The surface this binder covers on the plasmid maintenance system killer protein is made of helices and their neighboring loops, with hydrophobic side chains lying among charged and polar ones. The binder is a nanobody that meets this surface with its three variable loops, CDR1, CDR2 and CDR3, and part of its framework.

Target sequence: MIRSFADKETARLSATGTSRRFPPDIVRWALSRLKYLHLATCPEDLREPFSNRLEMLSGNRAGQWSIRINDQWRLCFRFEGGDAFDVEIVDYH

Starting nanobody: EVQVVESGGGLVQPGGSLRLSCAASGFTFSTGNAQIAWYRQAPGNQHERVAIIDDYGNTGYRDSVKGRFTISRDNAKNTGYLQMNSLKSEDTAVYYCATDLRVRRGIALWTTYWGQGTQVTVSS

Backbone model:
């Protein structure tokens, strides 16, 4: 279950299903990824569907995971105790 | 009242087949974008997700069941299914149906509903 967000725009999209700040063409896909994350009970759940490209991050995001929204955008989060924290839609251009 | 109820569990020999059903009440899968997942739990183990079908019809399977299990849904019958073939003793578990429904909540637009579970036993 998602418990917290790292930014207000991701939180707004999750709570309302809409965003004026993210590109309209990713909103549908970002919502789909948020649904996967909200249902997940461990990071392994997110390996399928394979299009998620589940990845454990390093560097300044060490301790975080990501799943793919498209070629340019990812959903980043921490996962502890069956819950997701610091959920953020990130531009990976 | 919103609920989902599993059925179709039972005792089966190795190599056998079962079809689990996840019947919804208090809402309809035909209202749109509900996703359906099947989880299982054996005694002494954590829950594990075995299959998912998302809002757009994309499916995902745990590696240990891939090629043996098939998730589907029939919106006209308001029911999700898990066809389980080539069953093995390690598939013995209580199987749970989970679905997300669109609701208004503080942190997320959806909430998850879980069934009570149905026992699957593959006898050795």
């Amino acid at each position: 279950m998602i418990r917290s967000f790292a930014d207000k725009e991701t939180a707004r999209l999750s709570a309302t299903g809409t965003s004026r700040r993210f590109p309209p063409d990713i909103v549908r896909w970002a919502l789909s990824r948020l649904k996967y994350l909200h249902l997940a009970t461990c990071p392994e759940d997110l390996r399928e569907p394979f299009s998620n490209r589940l990845e454990m991050l390093s560097g300044n995001r060490a301790g975080q995971w990501s799943i793919r929204i498209n070629d340019q955008w990812r959903l980043c989060f921490r996962f502890e105790g069956g819950d997701a924290f610091d959920v953020e839609i990130v531009d990976y251009h | 009242e919103v609920q989902v109820v599993e059925s179709g569990g039972g005792l089966v020999q190795p190599g056998g087949s079962l079809r689990l059903s996840c019947a919804a009440s208090g809402f309809t899968f035909s209202t749109g974008n509900a996703q359906i997942a099947w989880y299982r739990q054996a005694p002494g183990n954590q829950h594990e997700r075995v299959a998912i079908i998302d809002d757009y019809g994309n499916t995902g399977y745990r590696d240990s069941v891939k090629g043996r299990f098939t998730i589907s849904r029939d919106n006209a019958k308001n029911t999700g299914y898990l066809q389980m073939n080539s069953l093995k003793s390690e598939d013995t578990a209580v199987y749970y149906c989970a679905t997300d429904l669109r609701v208004r909540r503080g942190i997320a637009l959806w909430t998850t509903y879980w069934g009570q579970g149905t026992q699957v036993t593959v006898s050795s």

Residues are numbered sequentially along each chain, not by an antibody convention. All structures and binding changes described here are a computational model's predictions, not experimental observations. Each mutant is built on and compared with the incumbent, the best design so far, and mutations are always in the nanobody.

## Mutant 1: positions 33 and 37

What happens when CDR1 changes from N to E at position 33 and A to F at position 37? N33 only grazes target K35, and A37 only grazes target L39.

Predicted affinity falls sharply, and the starting design stays. The mutant cannot be placed reliably on the target, so its contacts are unknown. The bulky phenylalanine may not fit, but either mutation could be responsible.

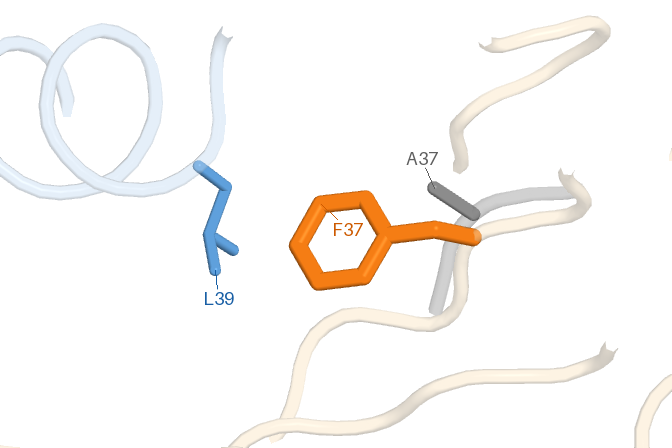
A to F at position 37 beside target L39, with the old side chain gray, the new one orange and the target residue blue. Each close-up shows one of several predicted models, with close polar atoms joined by dashes; the text counts only contacts that most of the models share.

## Mutant 2: positions 60 and 108

How does the nanobody respond to G to N at position 60 and A to Y at position 108? G60 in CDR2 brushes target E48 and P49, while A108 in CDR3 rests against target H38.

Predicted affinity is far lower, and both mutations are dropped. No dependable bound structure emerges. Losing glycine's flexibility and crowding the interface with tyrosine are both possible causes.

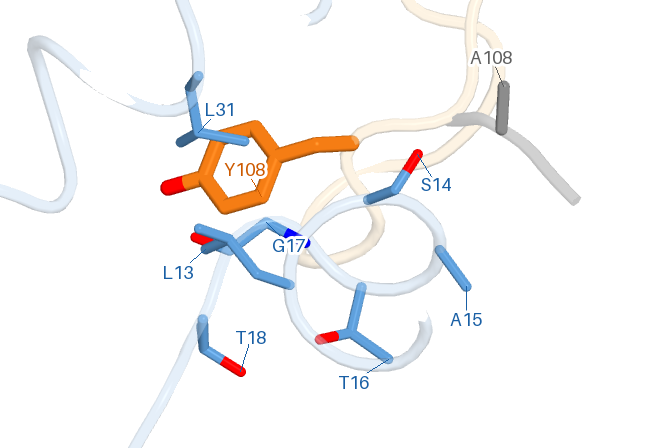
A to Y at position 108, with the mutant laid onto the earlier design's pose, near target L13 through T18 and L31.

## Mutant 3: position 108

What does A to L at position 108 do on its own? The alanine offers target H38 just a methyl group.

Predicted affinity rises, and this mutant becomes the incumbent. L108 lies against both F5 and H38 of the target. Elsewhere, binder Y56 meets target W29, binder W110 meets target L34, and binder R104 hydrogen-bonds to the backbone of target A15. Leucine probably fills hydrophobic space that alanine cannot reach.

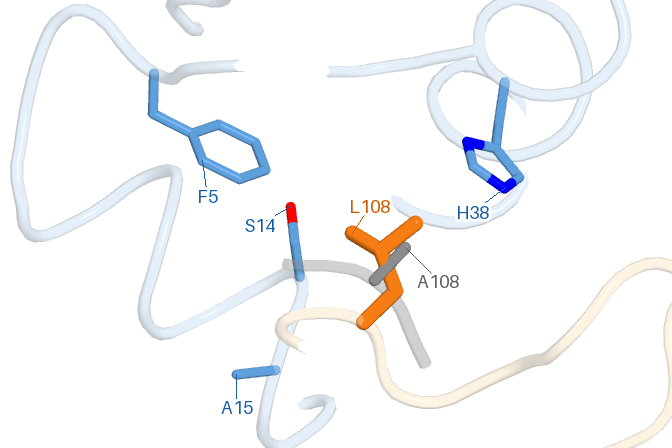
A to L at position 108, with target F5, S14, A15 and H38.

## Mutant 4: position 61

What is the effect of Y to Q at position 61? This CDR2 tyrosine makes only marginal contact with target E48.

Predicted affinity falls, so the tyrosine stays. Q61 touches target E48 just as lightly, which leaves the loss unexplained by the contacts.

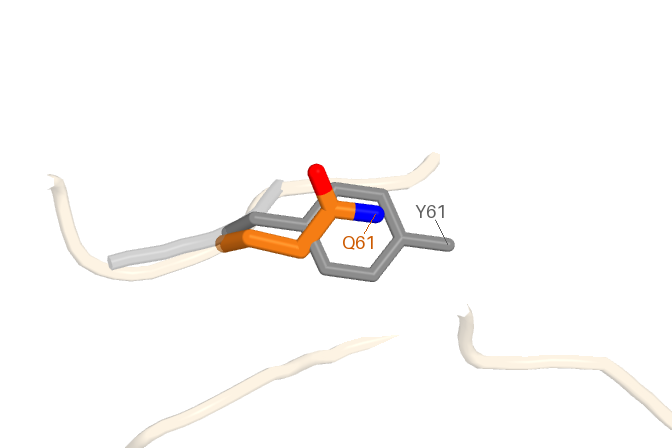
Y to Q at position 61, with no target residue close enough to be drawn.

## Mutant 5: positions 61 and 108

What follows from Y to V at position 61 with L to P at position 108? Y61 skims target E48, and L108 sits against target F5 and H38.

Predicted affinity falls steeply, and the incumbent stands. There is no trustworthy complex to inspect. Proline restricts the backbone and may distort CDR3, though losing the tyrosine could also contribute.

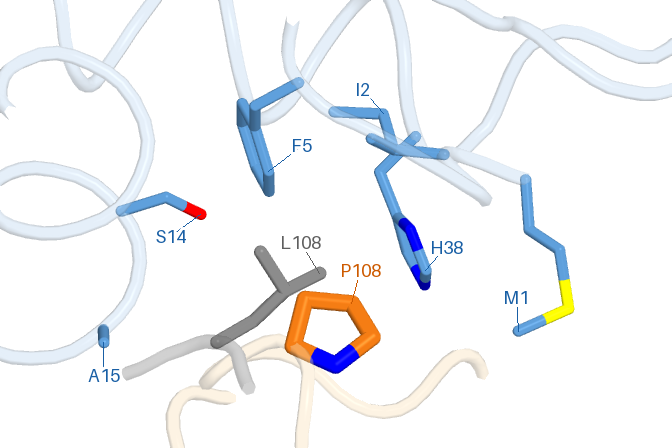
L to P at position 108, with target residues including I2, F5 and H38.

## Mutant 6: positions 35 and 110

How do Q to F at position 35 and W to F at position 110 fare together? Q35 in CDR1 touches target K35 and L39 and hydrogen-bonds to that lysine's backbone. W110 in CDR3 lies against target L34, K35 and H38.

Predicted affinity is much higher, and both mutations carry forward. Binder F35 spreads across target S32, K35, Y36 and L39, while F110 keeps the tryptophan's partners and adds target S14. Broader nonpolar contact along the helix plausibly outweighs the polar interactions lost, including a salt bridge from binder D55 to target K35. The share due to each mutation is unknown.

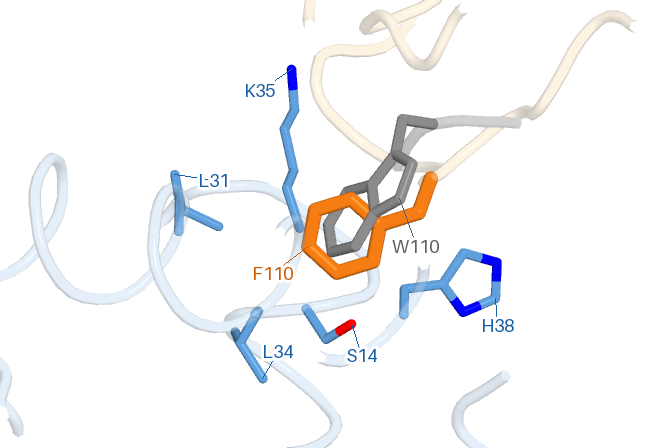
W to F at position 110, with target S14, L31, L34, K35 and H38.

## Mutant 7: positions 56 and 109

What comes of Y to D at position 56 and L to T at position 109? Y56 in CDR2 hydrogen-bonds to target R28, and L109 in CDR3 just reaches target A15.

Predicted affinity is about the same, and neither mutation is kept. D56 forms a salt bridge with target R28, and T109 contacts target S14, with a hydrogen bond between their backbones. The arginine seems to accept either polar partner.

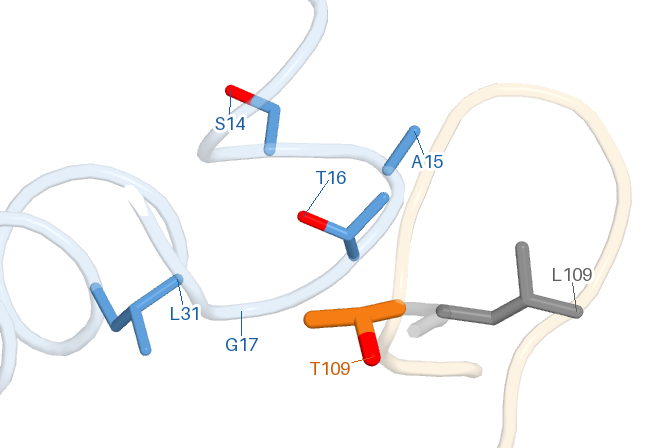
L to T at position 109, with target S14 through G17 and L31.

## Mutant 8: positions 35 and 107

Where do F to D at position 35 and I to N at position 107 lead? Binder F35 covers target S32, K35, Y36 and L39, whereas I107 in CDR3 has no consistent contact in the incumbent.

Predicted affinity is lower, and the mutant is set aside. Binder D35 makes a salt bridge with target K35 but loses the ring's other partners, and N107 only brushes the target. The new charge pair probably cannot repay the lost packing, although the second mutation may share the blame.

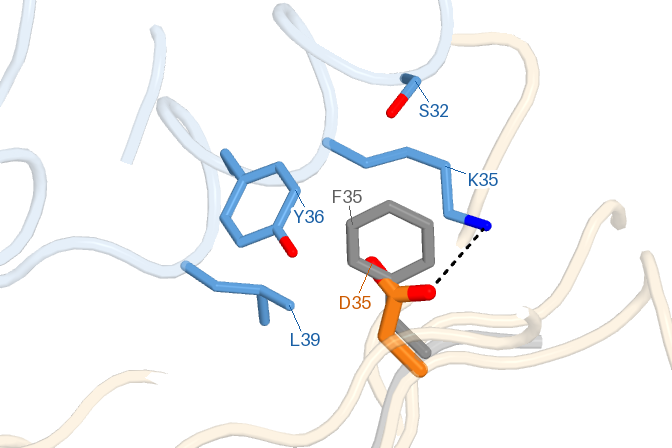
F to D at position 35, with target S32, K35, Y36 and L39.

## Mutant 9: positions 56 and 110

What about Y to Q at position 56 with F to I at position 110? Y56 has its hydrogen bond to target R28, and F110 presses against target L34, K35 and H38.

Predicted affinity holds roughly steady, so the incumbent remains. Q56 scarcely reaches target R28, while I110 still meets target L34, K35 and H38. This suggests that a branched hydrophobic side chain can stand in for the ring.

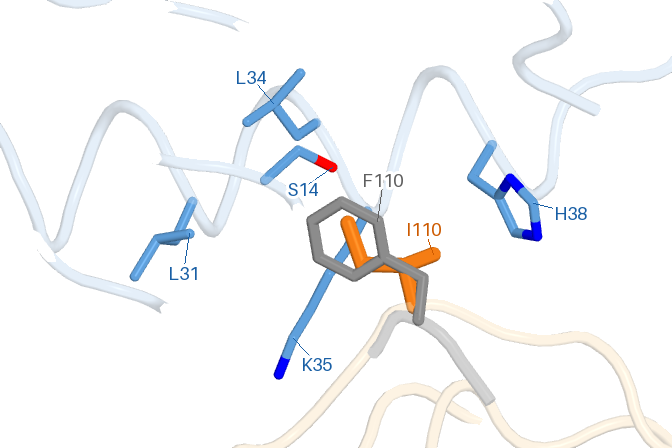
F to I at position 110, with target S14, L31, L34, K35 and H38.

## Mutant 10: positions 101 and 102

What happens with L to F at position 101 and R to S at position 102? Both CDR3 residues have only glancing contact with target K35.

There is little change in predicted affinity, and the pair is not adopted. F101 stays peripheral, S102 hydrogen-bonds to target K35, and some packing appears elsewhere. The hydrogen bond may add little because water can satisfy the same groups.

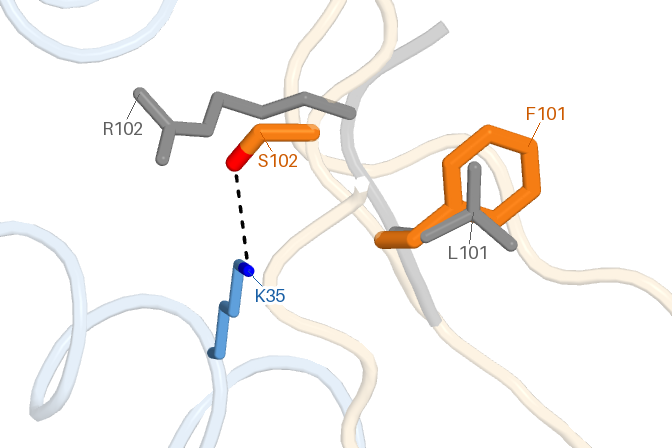
R to S at position 102 and L to F at position 101, with target K35.

## Mutant 11: positions 31 and 32

How does the design respond to T to S at position 31 and G to N at position 32? Neither CDR1 residue keeps a lasting contact with the target.

Predicted affinity is higher, making this the new incumbent. S31 still has no regular partner, but the backbone of binder N32 hydrogen-bonds to target K35. Binder D100 also leaves target L39 to form a salt bridge with that lysine. The mutations may work indirectly, by settling the loops around it.

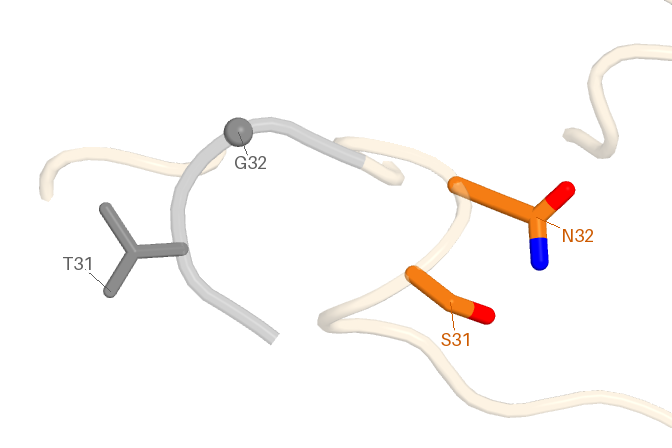
G to N at position 32 and T to S at position 31, with the old binder laid onto the new pose and no target residue near enough to be drawn.

## Mutant 12: position 61

What does Y to D at position 61 bring? The backbone of Y61 now hydrogen-bonds to target E48.

Predicted affinity is essentially unchanged, and Y61 is retained. D61 preserves the bond, which needs no particular side chain, but puts a negative charge near target E48. The contacts do not explain why aspartate is tolerated here when glutamine is costly in an earlier incumbent.

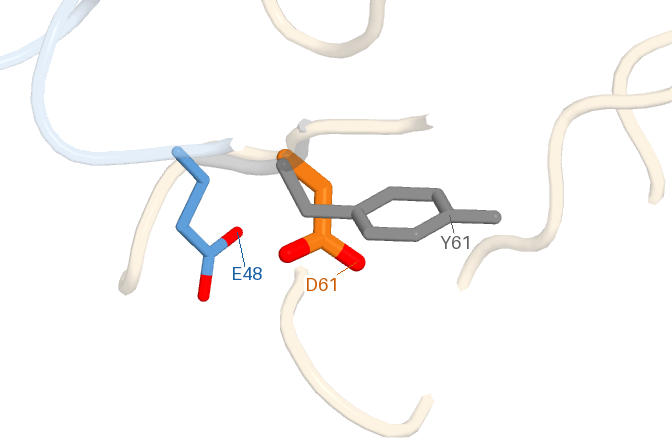
Y to D at position 61, with target E48.

## Mutant 13: position 110

What is the result of F to H at position 110? The phenylalanine ring rests on target L34, K35 and H38.

Predicted affinity falls, and F110 stays. H110 hydrogen-bonds to target S14 and, through its backbone, to target H38, but no longer lies against target K35. Binder N32 also loses its bond to that lysine. A polar ring likely suits this patch less well, since leucine and the stem of lysine are hydrocarbon.

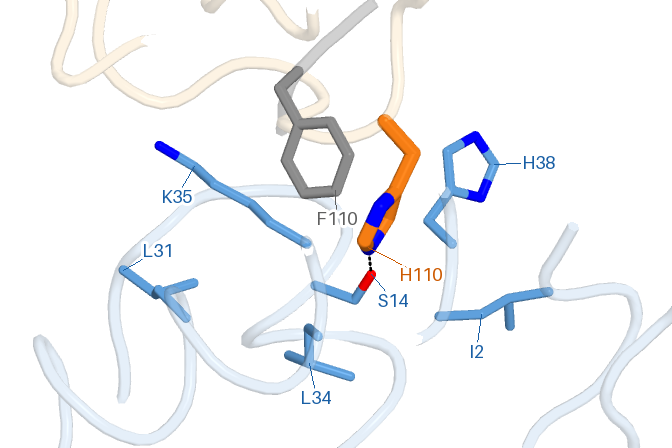
F to H at position 110, with target residues including S14, L34, K35 and H38.

## Mutant 14: position 33

How does N to H at position 33 turn out? N33 uses its backbone to hydrogen-bond to target K35.

Predicted affinity stays about level, leaving the incumbent in place. H33 makes the same backbone bond, which is probably why the swap matters little.

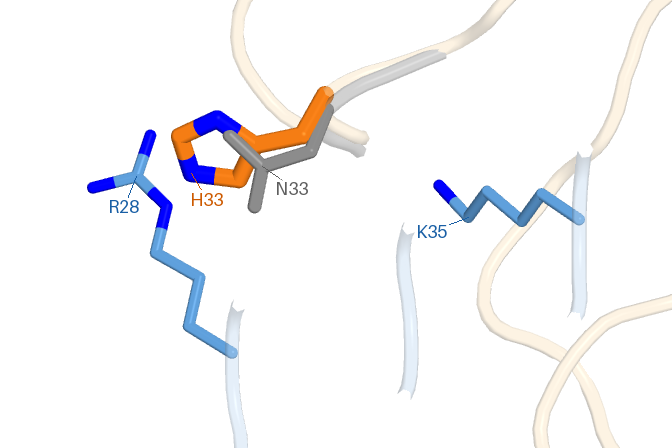
N to H at position 33, with target R28 and K35.

## Mutant 15: positions 54 and 110

What follows from D to W at position 54 and F to Q at position 110? D54 in CDR2 touches and hydrogen-bonds to target Y36, while F110 covers target L34, K35 and H38.

Predicted affinity is far lower, and the mutant is discarded. The nanobody shifts on the target. W54 meets target Y36 and L39 without the hydrogen bond, and Q110 leaves the ring's patch to bond with the backbone of target A15. Binder N32 and N33 both lose their bonds to target K35. Disturbing two anchoring positions at once may explain the large loss.

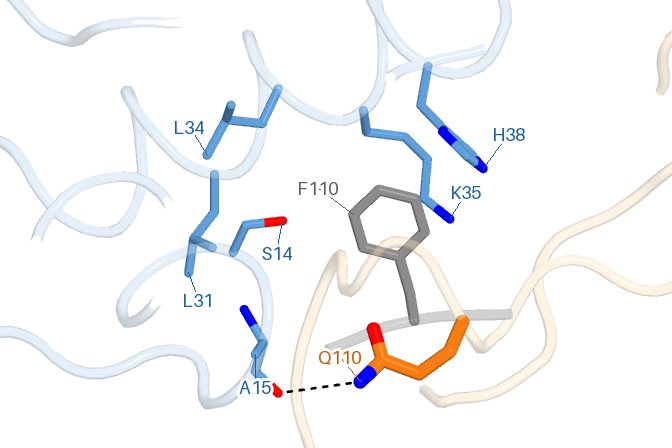
F to Q at position 110, with target residues including A15, L34, K35 and H38.

## Mutant 16: positions 58 and 110

What do N to S at position 58 and F to A at position 110 do together? N58 in CDR2 leans on target P49, and F110 on target L34, K35 and H38.

Predicted affinity falls, so neither is carried forward. S58 only grazes target Y36, and A110 has no stable contact. Alanine is probably too short to reach the helix, though the lost contact with target P49 may also count.

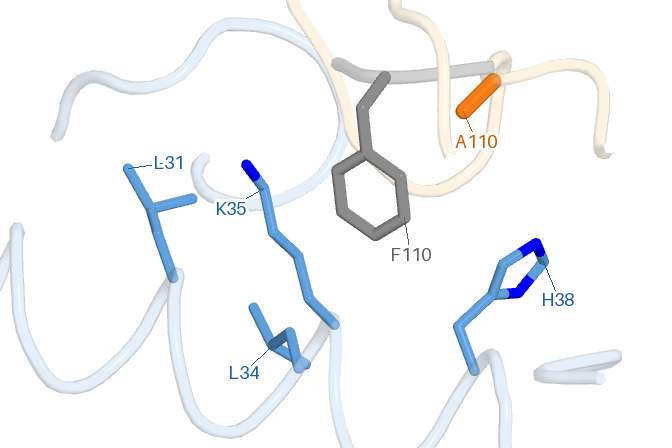
F to A at position 110, with target L31, L34, K35 and H38.

## Mutant 17: positions 56 and 110

How do Y to D at position 56 and F to W at position 110 fare? Y56 lies against target R28 and W29 and hydrogen-bonds to the arginine, while F110 meets target L34, K35 and H38.

Predicted affinity is much the same, and the incumbent holds. D56 makes a salt bridge with target R28, and W110 contacts target L34 and K35. Either large hydrophobic ring appears to serve at position 110.

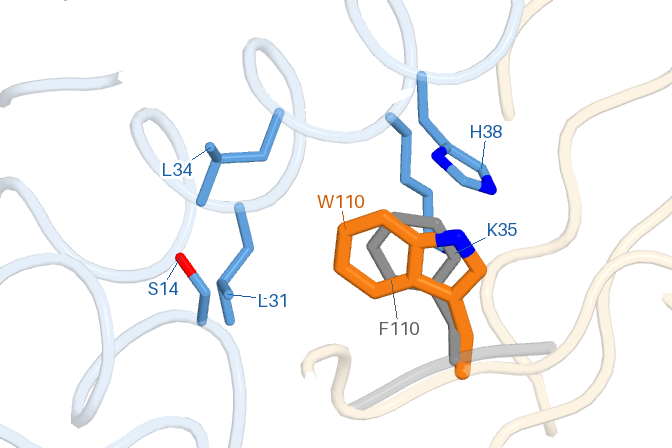
F to W at position 110, with target S14, L31, L34, K35 and H38.

## The resulting design

The best design overall is mutant 11. It carries T to S at position 31, G to N at position 32, Q to F at position 35, A to L at position 108 and W to F at position 110. Its predicted affinity is far higher than the starting nanobody's, and its interface is modelled with confidence.

Final nanobody: EVQVVESGGGLVQPGGSLRLSCAASGFTFSSNNAFIAWYRQAPGNQHERVAIIDDYGNTGYRDSVKGRFTISRDNAKNTGYLQMNSLKSEDTAVYYCATDLRVRRGILLFTTYWGQGTQVTVSS

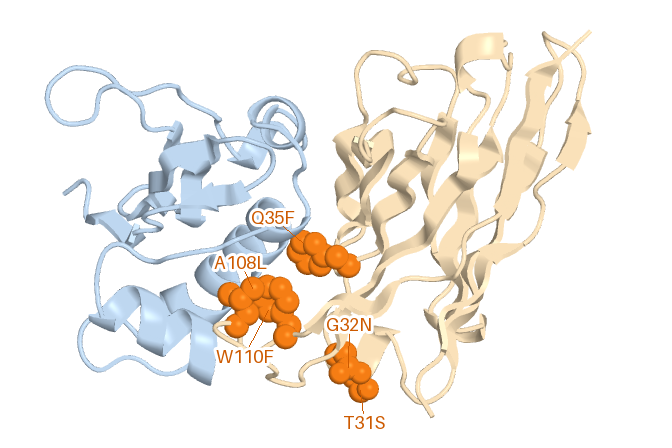
The whole final complex, with the target pale blue, the binder pale orange and the side chains that differ from the start as orange spheres.

## What this target wants

The predictions favor hydrophobic side chains at binder positions 35, 108 and 110. Phenylalanine at 35 spans target S32, K35, Y36 and L39, though its effect is never tested alone. Leucine at 108, beside target H38, raises predicted affinity by itself. Position 110 suits a sizable nonpolar residue against target L34 and K35, with phenylalanine, isoleucine and tryptophan appearing in comparable designs.

Around this core, the favored design supplies polar partners. Binder D100 and the backbones of N32 and N33 engage target K35, and binder D54 hydrogen-bonds to target Y36. Tyrosine or aspartate at position 56 can partner target R28, while framework residues R62 and K66 pair with target D45 and E48.

The predictions argue against histidine at 110 and glutamine at 61, each tested alone. Paired mutations also cast suspicion on aspartate at 35, tyrosine or proline at 108, glutamine or alanine at 110, tryptophan at 54, and glutamate at 33 with phenylalanine at 37. Above all, they favor keeping the hydrophobic core covered over trading that packing for a new hydrogen bond or salt bridge.